# Covering a greasy strand edge on a Bacteroidota alpha/beta hydrolase

This site on an alpha/beta hydrolase from Bacteroidota poses a mixed chemical problem. The edge of a beta sheet offers backbone hydrogen bonds, the flanking helices present hydrophobic side chains, and charged residues lie around the rim. A binder has to cover the grease without stranding polar groups away from water. Every structure and outcome here comes from comparing computed models, and none is measured.

The target sequence: MSNIDRKRDFTYPTNNEQDKKDFPTTGGSEVFINFIESELQPFIEENYKTEPERTLIGQSLGGLLATEILFKKPELMDHYIIVSPSLWWDNESLLEFNPKPYPDKKSVYIAVGKEGKVMERTTKELYSKLKRIGGQNTQLYFEFLKNKNHGDALHQAVYDAFERMFHDRGE

The starting design, a 75-residue minibinder: MELEEKETDLVFNVAPSDKPPADLALEILMEIIDAVRSSDDDDEFELFFNFDGDFSMFVDPDPDDLMAVIQLKRP

Structure prediction before any mutation:
Amino acid sequence: MSNIDRKRDFTYPTNNEQDKKDFPTTGGSEVFINFIESELQPFIEENYKTEPERTLIGQSLGGLLATEILFKKPELMDHYIIVSPSLWWDNESLLEFNPKPYPDKKSVYIAVGKEGKVMERTTKELYSKLKRIGGQNTQLYFEFLKNKNHGDALHQAVYDAFERMFHDRGE
Amino acid sequence: MELEEKETDLVFNVAPSDKPPADLALEILMEIIDAVRSSDDDDEFELFFNFDGDFSMFVDPDPDDLMAVIQLKRP
Repeated sequence: MSNIDRKRDFTYPTNNEQDKKDFPTTGGSEVFINFIESELQPFIEENYKTEPERTLIGQSLGGLLATEILFKKPELMDHYIIVSPSLWWDNESLLEFNPKPYPDKKSVYIAVGKEGKVMERTTKELYSKLKRIGGQNTQLYFEFLKNKNHGDALHQAVYDAFERMFHDRGE
Repeated sequence: MELEEKETDLVFNVAPSDKPPADLALEILMEIIDAVRSSDDDDEFELFFNFDGDFSMFVDPDPDDLMAVIQLKRP
């Protein structure tokens, strides 16, 4: 894993000309998602005797990736922690995507700080979309972190998400 | 914890602990997040953690575009 390019790996292809100008090496997320499924997860699971519980955490472009995985290949993870997701990508086209349904129970934690109108609106739209579509299979959480900006929302969001998802397991 | 260093990957083997696996994973992840926020260094490293079958974790520790995959032994 010596050739790291997060903009390539965390973004699906865009038709937005400004995205292309600002981020010329993007659009590789399909390959990266396949890498997660076929190489990364088997590598880190090697010593498990039973199927582990899988959690994906993503911030900003990583949050875009986490949302894309949830919508397109939800079976990859049991828990999704989506923080300040870059849903502005490709004219917000991911918000128009019809998510693939899933039969298995999942939990999804979504958070955004005071990060500007576009970030706040699009993240709320993600929550509303999942709430509207969601069935008995989705435990959905949303937090607006009013005292946090883009740079410091992640720490609080991850702490909150773990408390909601995992608090009672080691007691 | 044993450090096994590769050019762009750091691998940690975490010794057994009395902490619940989720609490230990959270503690490690928070330390990484804090370290990345306070660093001016280029974030070309990926981090792997293995804890005796109770959890494993991969972190791409970018200060702005963090991604992590965590796997916990089912309760």

The binder's fourth strand pairs with the target from E53 to Q59, while its first helix lies against the target's V158, Y159 and F162. Each round makes a few swaps in the working design, the best binder so far.

## Round 1: E46Q + R74Y + P75N

Swapped into the starting design, E46Q + R74Y + P75N is predicted to impair binding. The binder's loop residue R74 forms a salt bridge with the target's D78 and hydrogen-bonds to the backbone of E51 and P52. Tyrosine rests against the target's E53 and R169 but loses those polar links, a plausible cause of the decline. Binder Q46 keeps its contact with target I4, and N75 makes no lasting contact. The swaps are dropped.

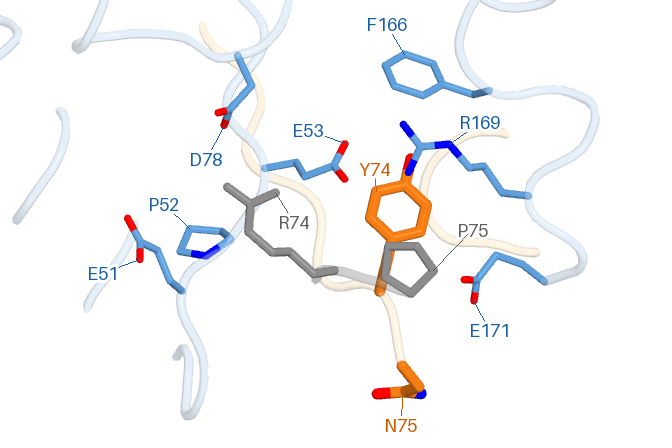
R74Y and P75N near the target's E51, P52, E53, D78 and R169, with old side chains gray, new ones orange and target residues blue. Only one of the repeated predictions is pictured each time, with dashes for its possible hydrogen bonds; the text counts only contacts that most of the models share.

## Round 2: P20S + D64S

With P20S + D64S, the binder is expected to hold the target more loosely. Both sit in binder loops. Serine 20 gives up the proline's contact with the target's G170, while position 64 only grazes the target's Q59, S60 and H150 before and after. These small changes do not clearly explain the loss, and the starting design stays.

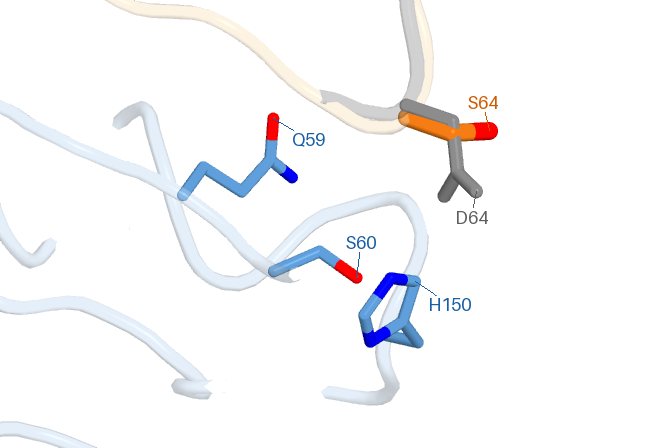
D64S beside the target's Q59, S60 and H150.

## Round 3: M67A + I70S + K73H

When introduced together, M67A + I70S + K73H severely impair predicted binding. The variant has no reliable modelled placement, so only the old contacts can guide us. On the binder's pairing strand, M67 reaches the target's F10, F32 and L56, and I70 meets F162; binder K73 is peripheral. Shrinking both hydrophobic side chains probably removes much of the buried surface, though the blame cannot be divided. Nothing is kept.

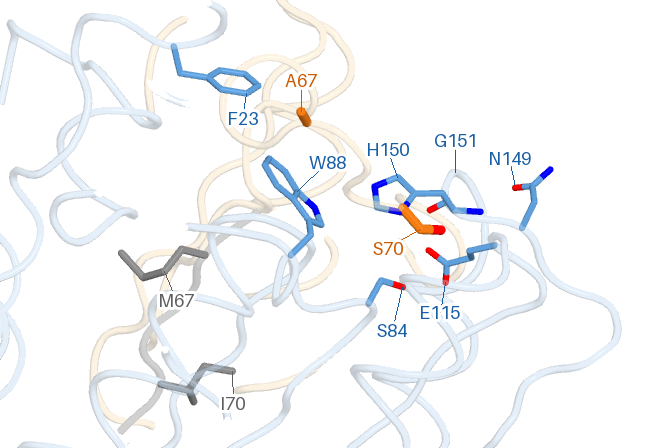
I70S and M67A laid onto the earlier design's pose, with target residues including F23, S84, W88 and H150.

## Round 4: E44D + D60I

Carrying E44D + D60I, the binder is predicted to bind better than the working design. On its third strand, D60 gives up a salt bridge with the target's R6, and the isoleucine settles against the target's I4, F10 and F32. Meanwhile the binder's loop residue D44 forms a salt bridge and a hydrogen bond with R6, despite the like charge of target D5 nearby. Binder D65 also pairs with R6.

A reasonable reading is that position 60 now covers a greasy patch while other acids satisfy the arginine. Neither swap is tested alone, and both enter the working design.

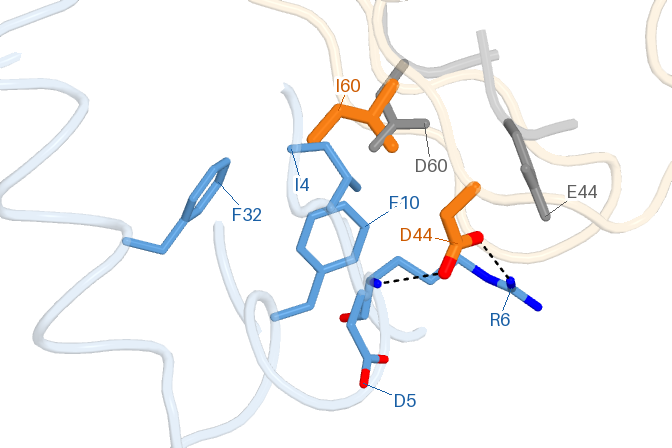
E44D and D60I among the target's I4, D5, R6, F10 and F32.

## Round 5: M67F + A68F

In the modelled complex, M67F + A68F sharply reduces affinity. Binder F67 reaches the target's I36, L65 and I69 but loses F32, while F68 keeps the alanine's backbone pairing with target I57. Binder D44 also loses contacts with the target's R6. Rigid rings may fit this strand poorly where flexible methionine and small alanine sit comfortably. The pair is discarded.

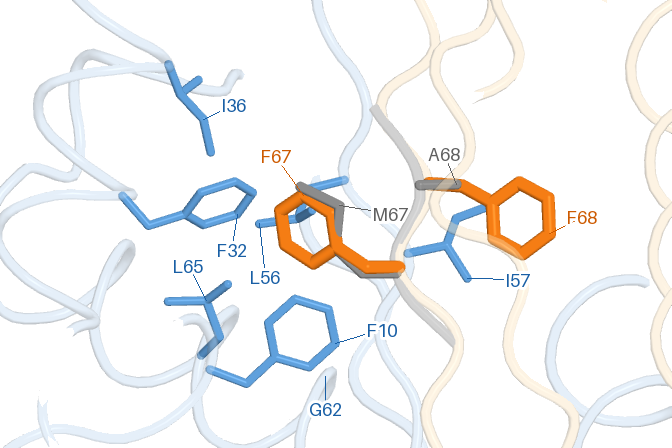
M67F and A68F with the target's F10, F32, I36, L56, I57 and L65.

## Round 6: D34W + F58Y + V69Q

Given D34W + F58Y + V69Q, predicted binding stays about level. On the binder's strands, Y58 adds the target's F35 to its contact with L40, and Q69 hydrogen-bonds to target Q41 while staying against M77. The helix residue W34 finds no regular partner. Binder I33 loses target L154, so gains and losses may cancel. The working design is unchanged.

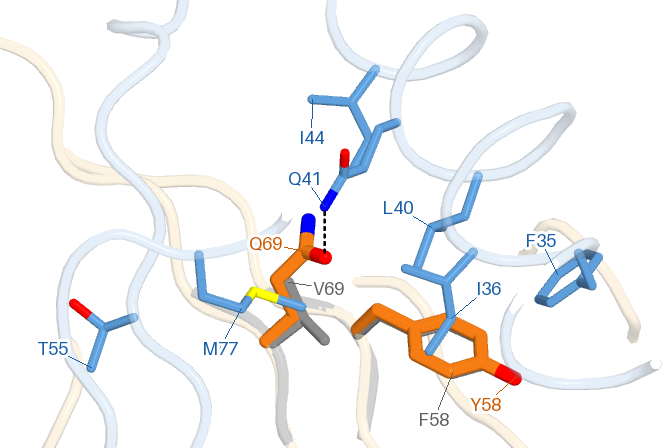
V69Q and F58Y near the target's F35, L40, Q41 and M77.

## Round 7: D44E + L66F

Swapped into the working design, D44E + L66F hardly alters computed binding. Binder E44 retains the salt bridge with the target's R6, and F66 retains the leucine's backbone pairing with target Q59 and contact with L154. Neither is kept. Since restoring glutamate costs nothing evident, D60I looks the likelier source of the gain in round 4, although L66F clouds the comparison.

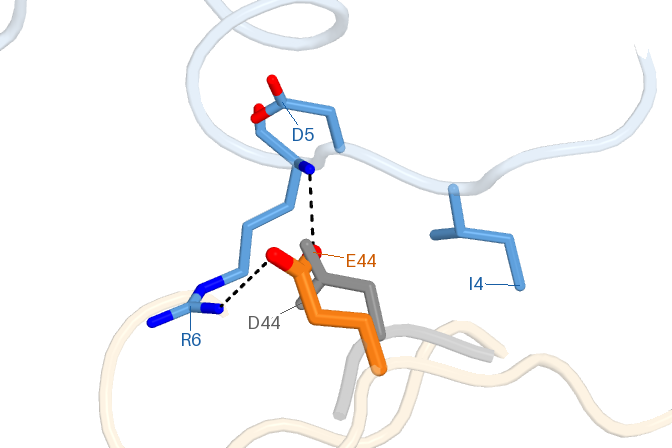
D44E beside the target's I4, D5 and R6.

## Round 8: D62S + L66F + Q71A

Once D62S + L66F + Q71A is in place, the binder is predicted to bind more tightly. Its loop residue S62 replaces a salt bridge to the target's R6 with a hydrogen bond, and F66 again preserves the leucine's contacts. At the far end of the pairing strand, A71 gives up the glutamine's contacts with target I44 and R54 and nestles against Y48 and P52.

A smaller side chain there may let the chains sit closer, and serine may ease the crowding of acids around R6. The credit cannot be assigned, and all three swaps are carried forward.

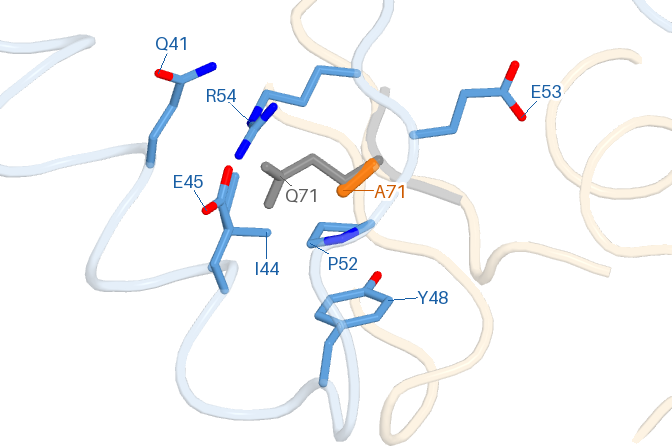
Q71A among the target's I44, Y48, P52 and R54.

## Round 9: M30L + P63K + D64S

When introduced into this binder, M30L + P63K + D64S has little effect on predicted binding. On the binder's helix, L30 holds the target's H155 and V158 but no longer reaches Y159. In the loop, K63 only skims target Q59, and S64 loses a backbone hydrogen bond to target H150. Leucine seems to cover enough of the helical face, but the set is not retained.

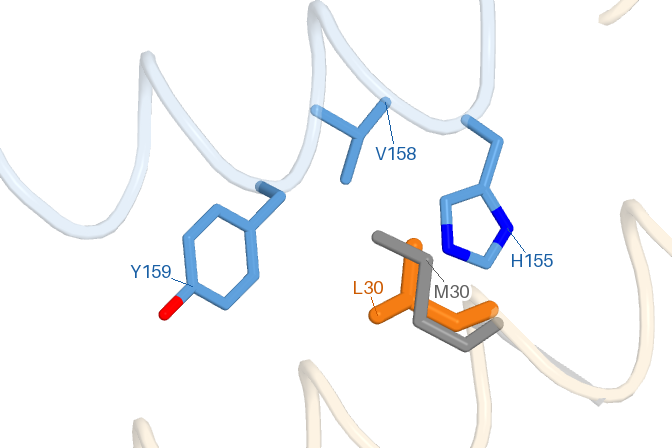
M30L facing the target's H155, V158 and Y159.

## Round 10: A25V + R37E

Carrying A25V + R37E, the binder is expected to bind much like the working design. Both lie on its first helix. V25 makes fuller contact with the target's F162, while position 37 stays at the fringe of the target's G151, D152 and H155. Tolerance of a charge reversal suggests that this fringe contributes little. Both swaps are set aside.

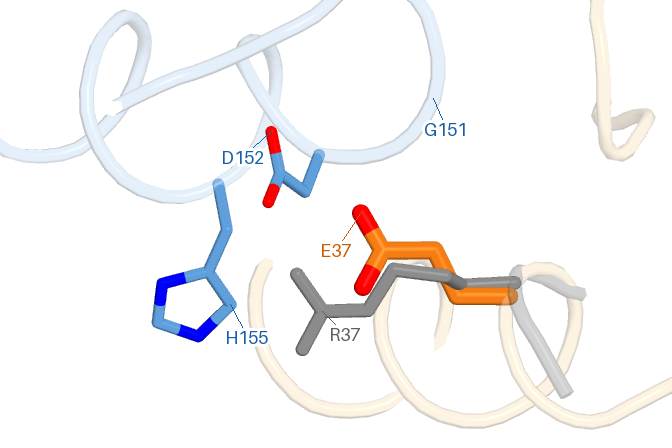
R37E near the target's G151, D152 and H155.

## Round 11: I33M + F55Q + M67K

For the modelled complex, I33M + F55Q + M67K is a strongly affinity-reducing change, and no trustworthy arrangement of the chains emerges. In the working design, binder I33 lies against the target's L154, H155 and V158, binder F55 brushes Y48, and binder M67 sits among F10, F32, I36 and L56. Burying a lysine's charge in that hydrophobic pocket is the likeliest problem, though the other swaps may contribute. None is kept.

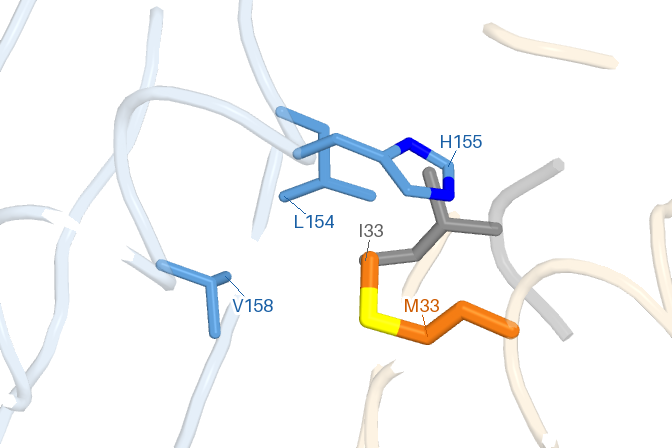
I33M beside the target's L154, H155 and V158.

## Round 12: P20S + F48L + D64S

Predicted binding, given P20S + F48L + D64S, holds roughly steady. On the binder's second strand, L48 keeps the target's F43 but loses I44. Binder S64 preserves the backbone hydrogen bond to target H150, and S20 is out of contact. The same serines were unfavorable in round 2, so their cost apparently depends on context. The working design stands.

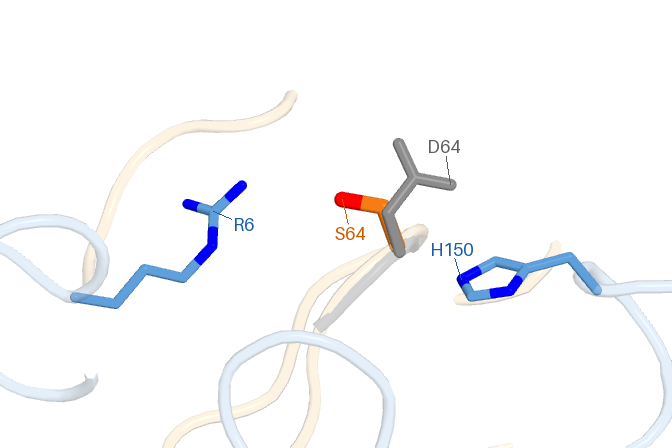
D64S with the target's R6 and H150.

## Round 13: D42N + D65T

Placed in the working design, D42N + D65T leaves computed binding about the same. Both binder loop residues lose salt bridges to the target's R6, but N42 keeps its backbone hydrogen bond there, and T65 hydrogen-bonds to the target backbone at Q59, L61 and G62. Binder D64 now pairs with R6, which may compensate. The swaps are not adopted.

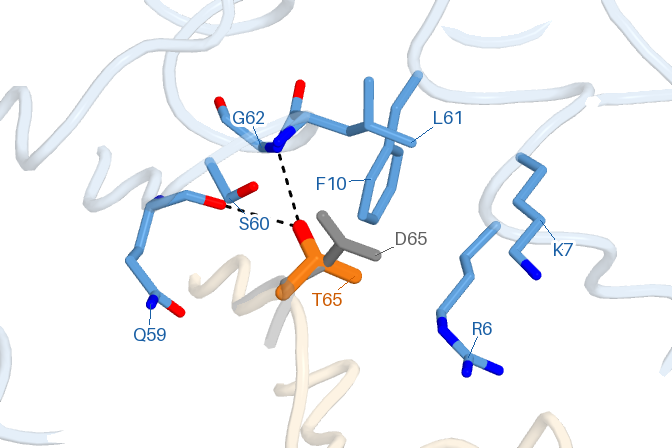
D65T among the target's R6, F10, Q59, L61 and G62.

## Round 14: A25V + F48L + P63K

With A25V + F48L + P63K, the binder is predicted to bind about as before. Again binder V25 meets the target's F162, L48 touches F43 without I44, and K63 stays marginal near Q59. Each has already appeared in a neutral set, which suggests real latitude at these positions. None goes forward.

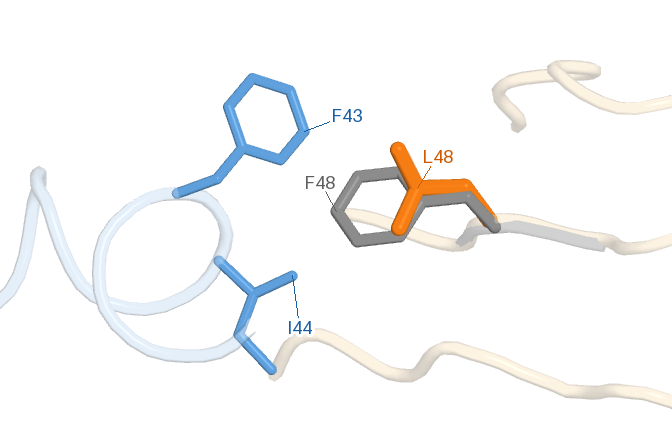
F48L against the target's F43 and I44.

## Round 15: T8E + R37Q + F58Y

Introducing T8E + R37Q + F58Y has no clear effect on modelled binding. Binder Q37 gains a hydrogen bond to the backbone of target G151, Y58 again spans the target's F35 and L40, and E8 only grazes the target's N-terminus. An exposed hydrogen bond often gains little because it replaces one to water. The working design remains.

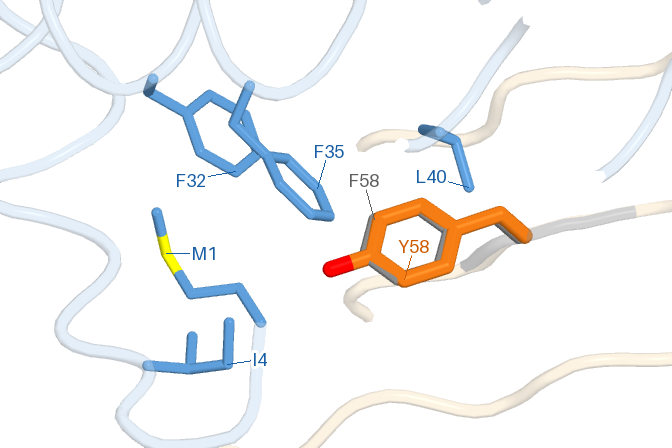
F58Y near the target's F32, F35 and L40.

## Round 16: D34K + E46N + D65F

Carrying D34K + E46N + D65F, the binder is predicted to bind worse than the working design. Binder F65 touches the target's R6, K7, F10 and L61 but loses the salt bridge to R6 and the hydrogen bonds to S60 and L61. Since threonine was tolerated here, hydrogen bonding or small size may matter more than charge. Binder N46 also loosens its hold on target I4, while K34 remains marginal near H155. The set is dropped.

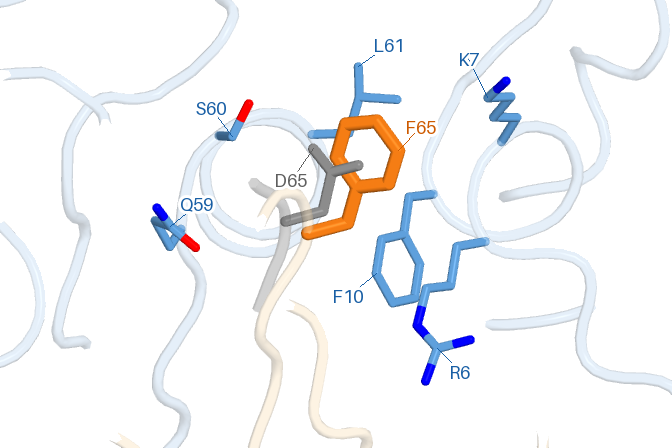
D65F among the target's R6, K7, F10, S60 and L61.

## Round 17: P20S + F48L

In the computed complex, P20S + F48L is roughly affinity-neutral. Binder S20 loses a faint contact with the target's G170, and L48 again keeps F43 alone. The match with round 12 suggests that D64S makes little difference in this background. Neither swap is kept.

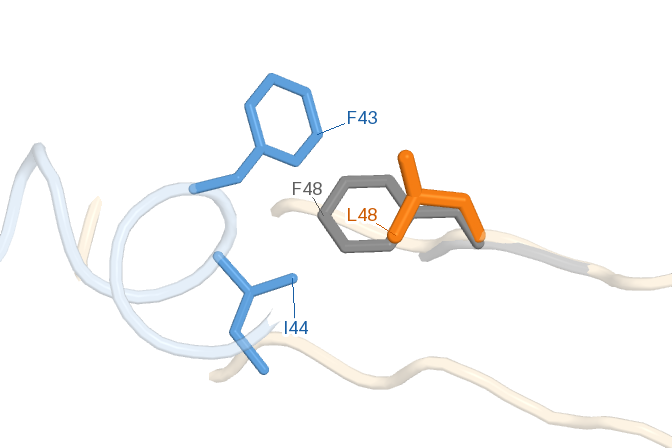
F48L beside the target's F43 and I44.

## What this target wants from a binder

The best design is the one from round 8, carrying E44D + D60I + D62S + L66F + Q71A. Its interface is modelled with confidence, and it is predicted to bind far better than the start.

The final sequence: MELEEKETDLVFNVAPSDKPPADLALEILMEIIDAVRSSDDDDDFELFFNFDGDFSMFVIPSPDDFMAVIALKRP

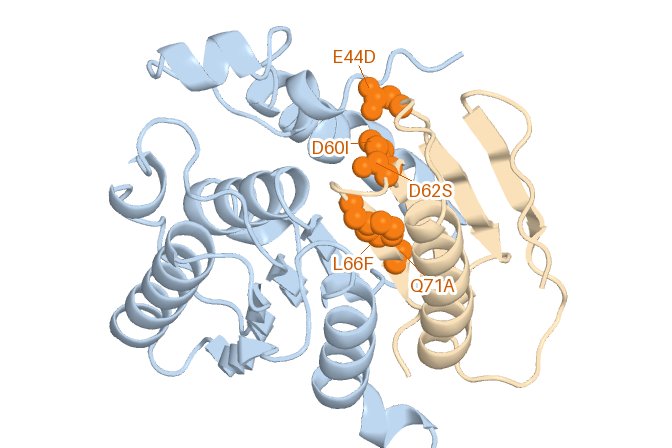
The final complex, with the target pale blue, the binder pale orange and side chains that differ from the start shown as orange spheres.

The predictions favor a binder strand that pairs with the target's E53 to Q59, backed by well-fitted hydrophobic side chains. Binder M67 and I60 cover the patch around the target's F10 and F32, I70 lies against I57, and L72 against F166. The binder's helix adds the nonpolar L26, L29, M30 and I33 along the target face from L154 to F162. A small residue at binder position 71 appears to suit the target's Y48 and P52.

At the rim, the models favor acids or small hydrogen-bonding residues around the target's R6, a small polar residue at binder position 65, and arginine at 74 facing the target's D78. Binder positions 25, 37, 48, 58 and 63 tolerate the alternatives tried, with no predicted gain.

The main thing to avoid is disturbing binder M67: every set that makes it smaller, aromatic or charged is predicted to bind far worse, although it never changes alone. The predictions also disfavor sets that trade the polar links at binder positions 65 or 74 for an aromatic ring.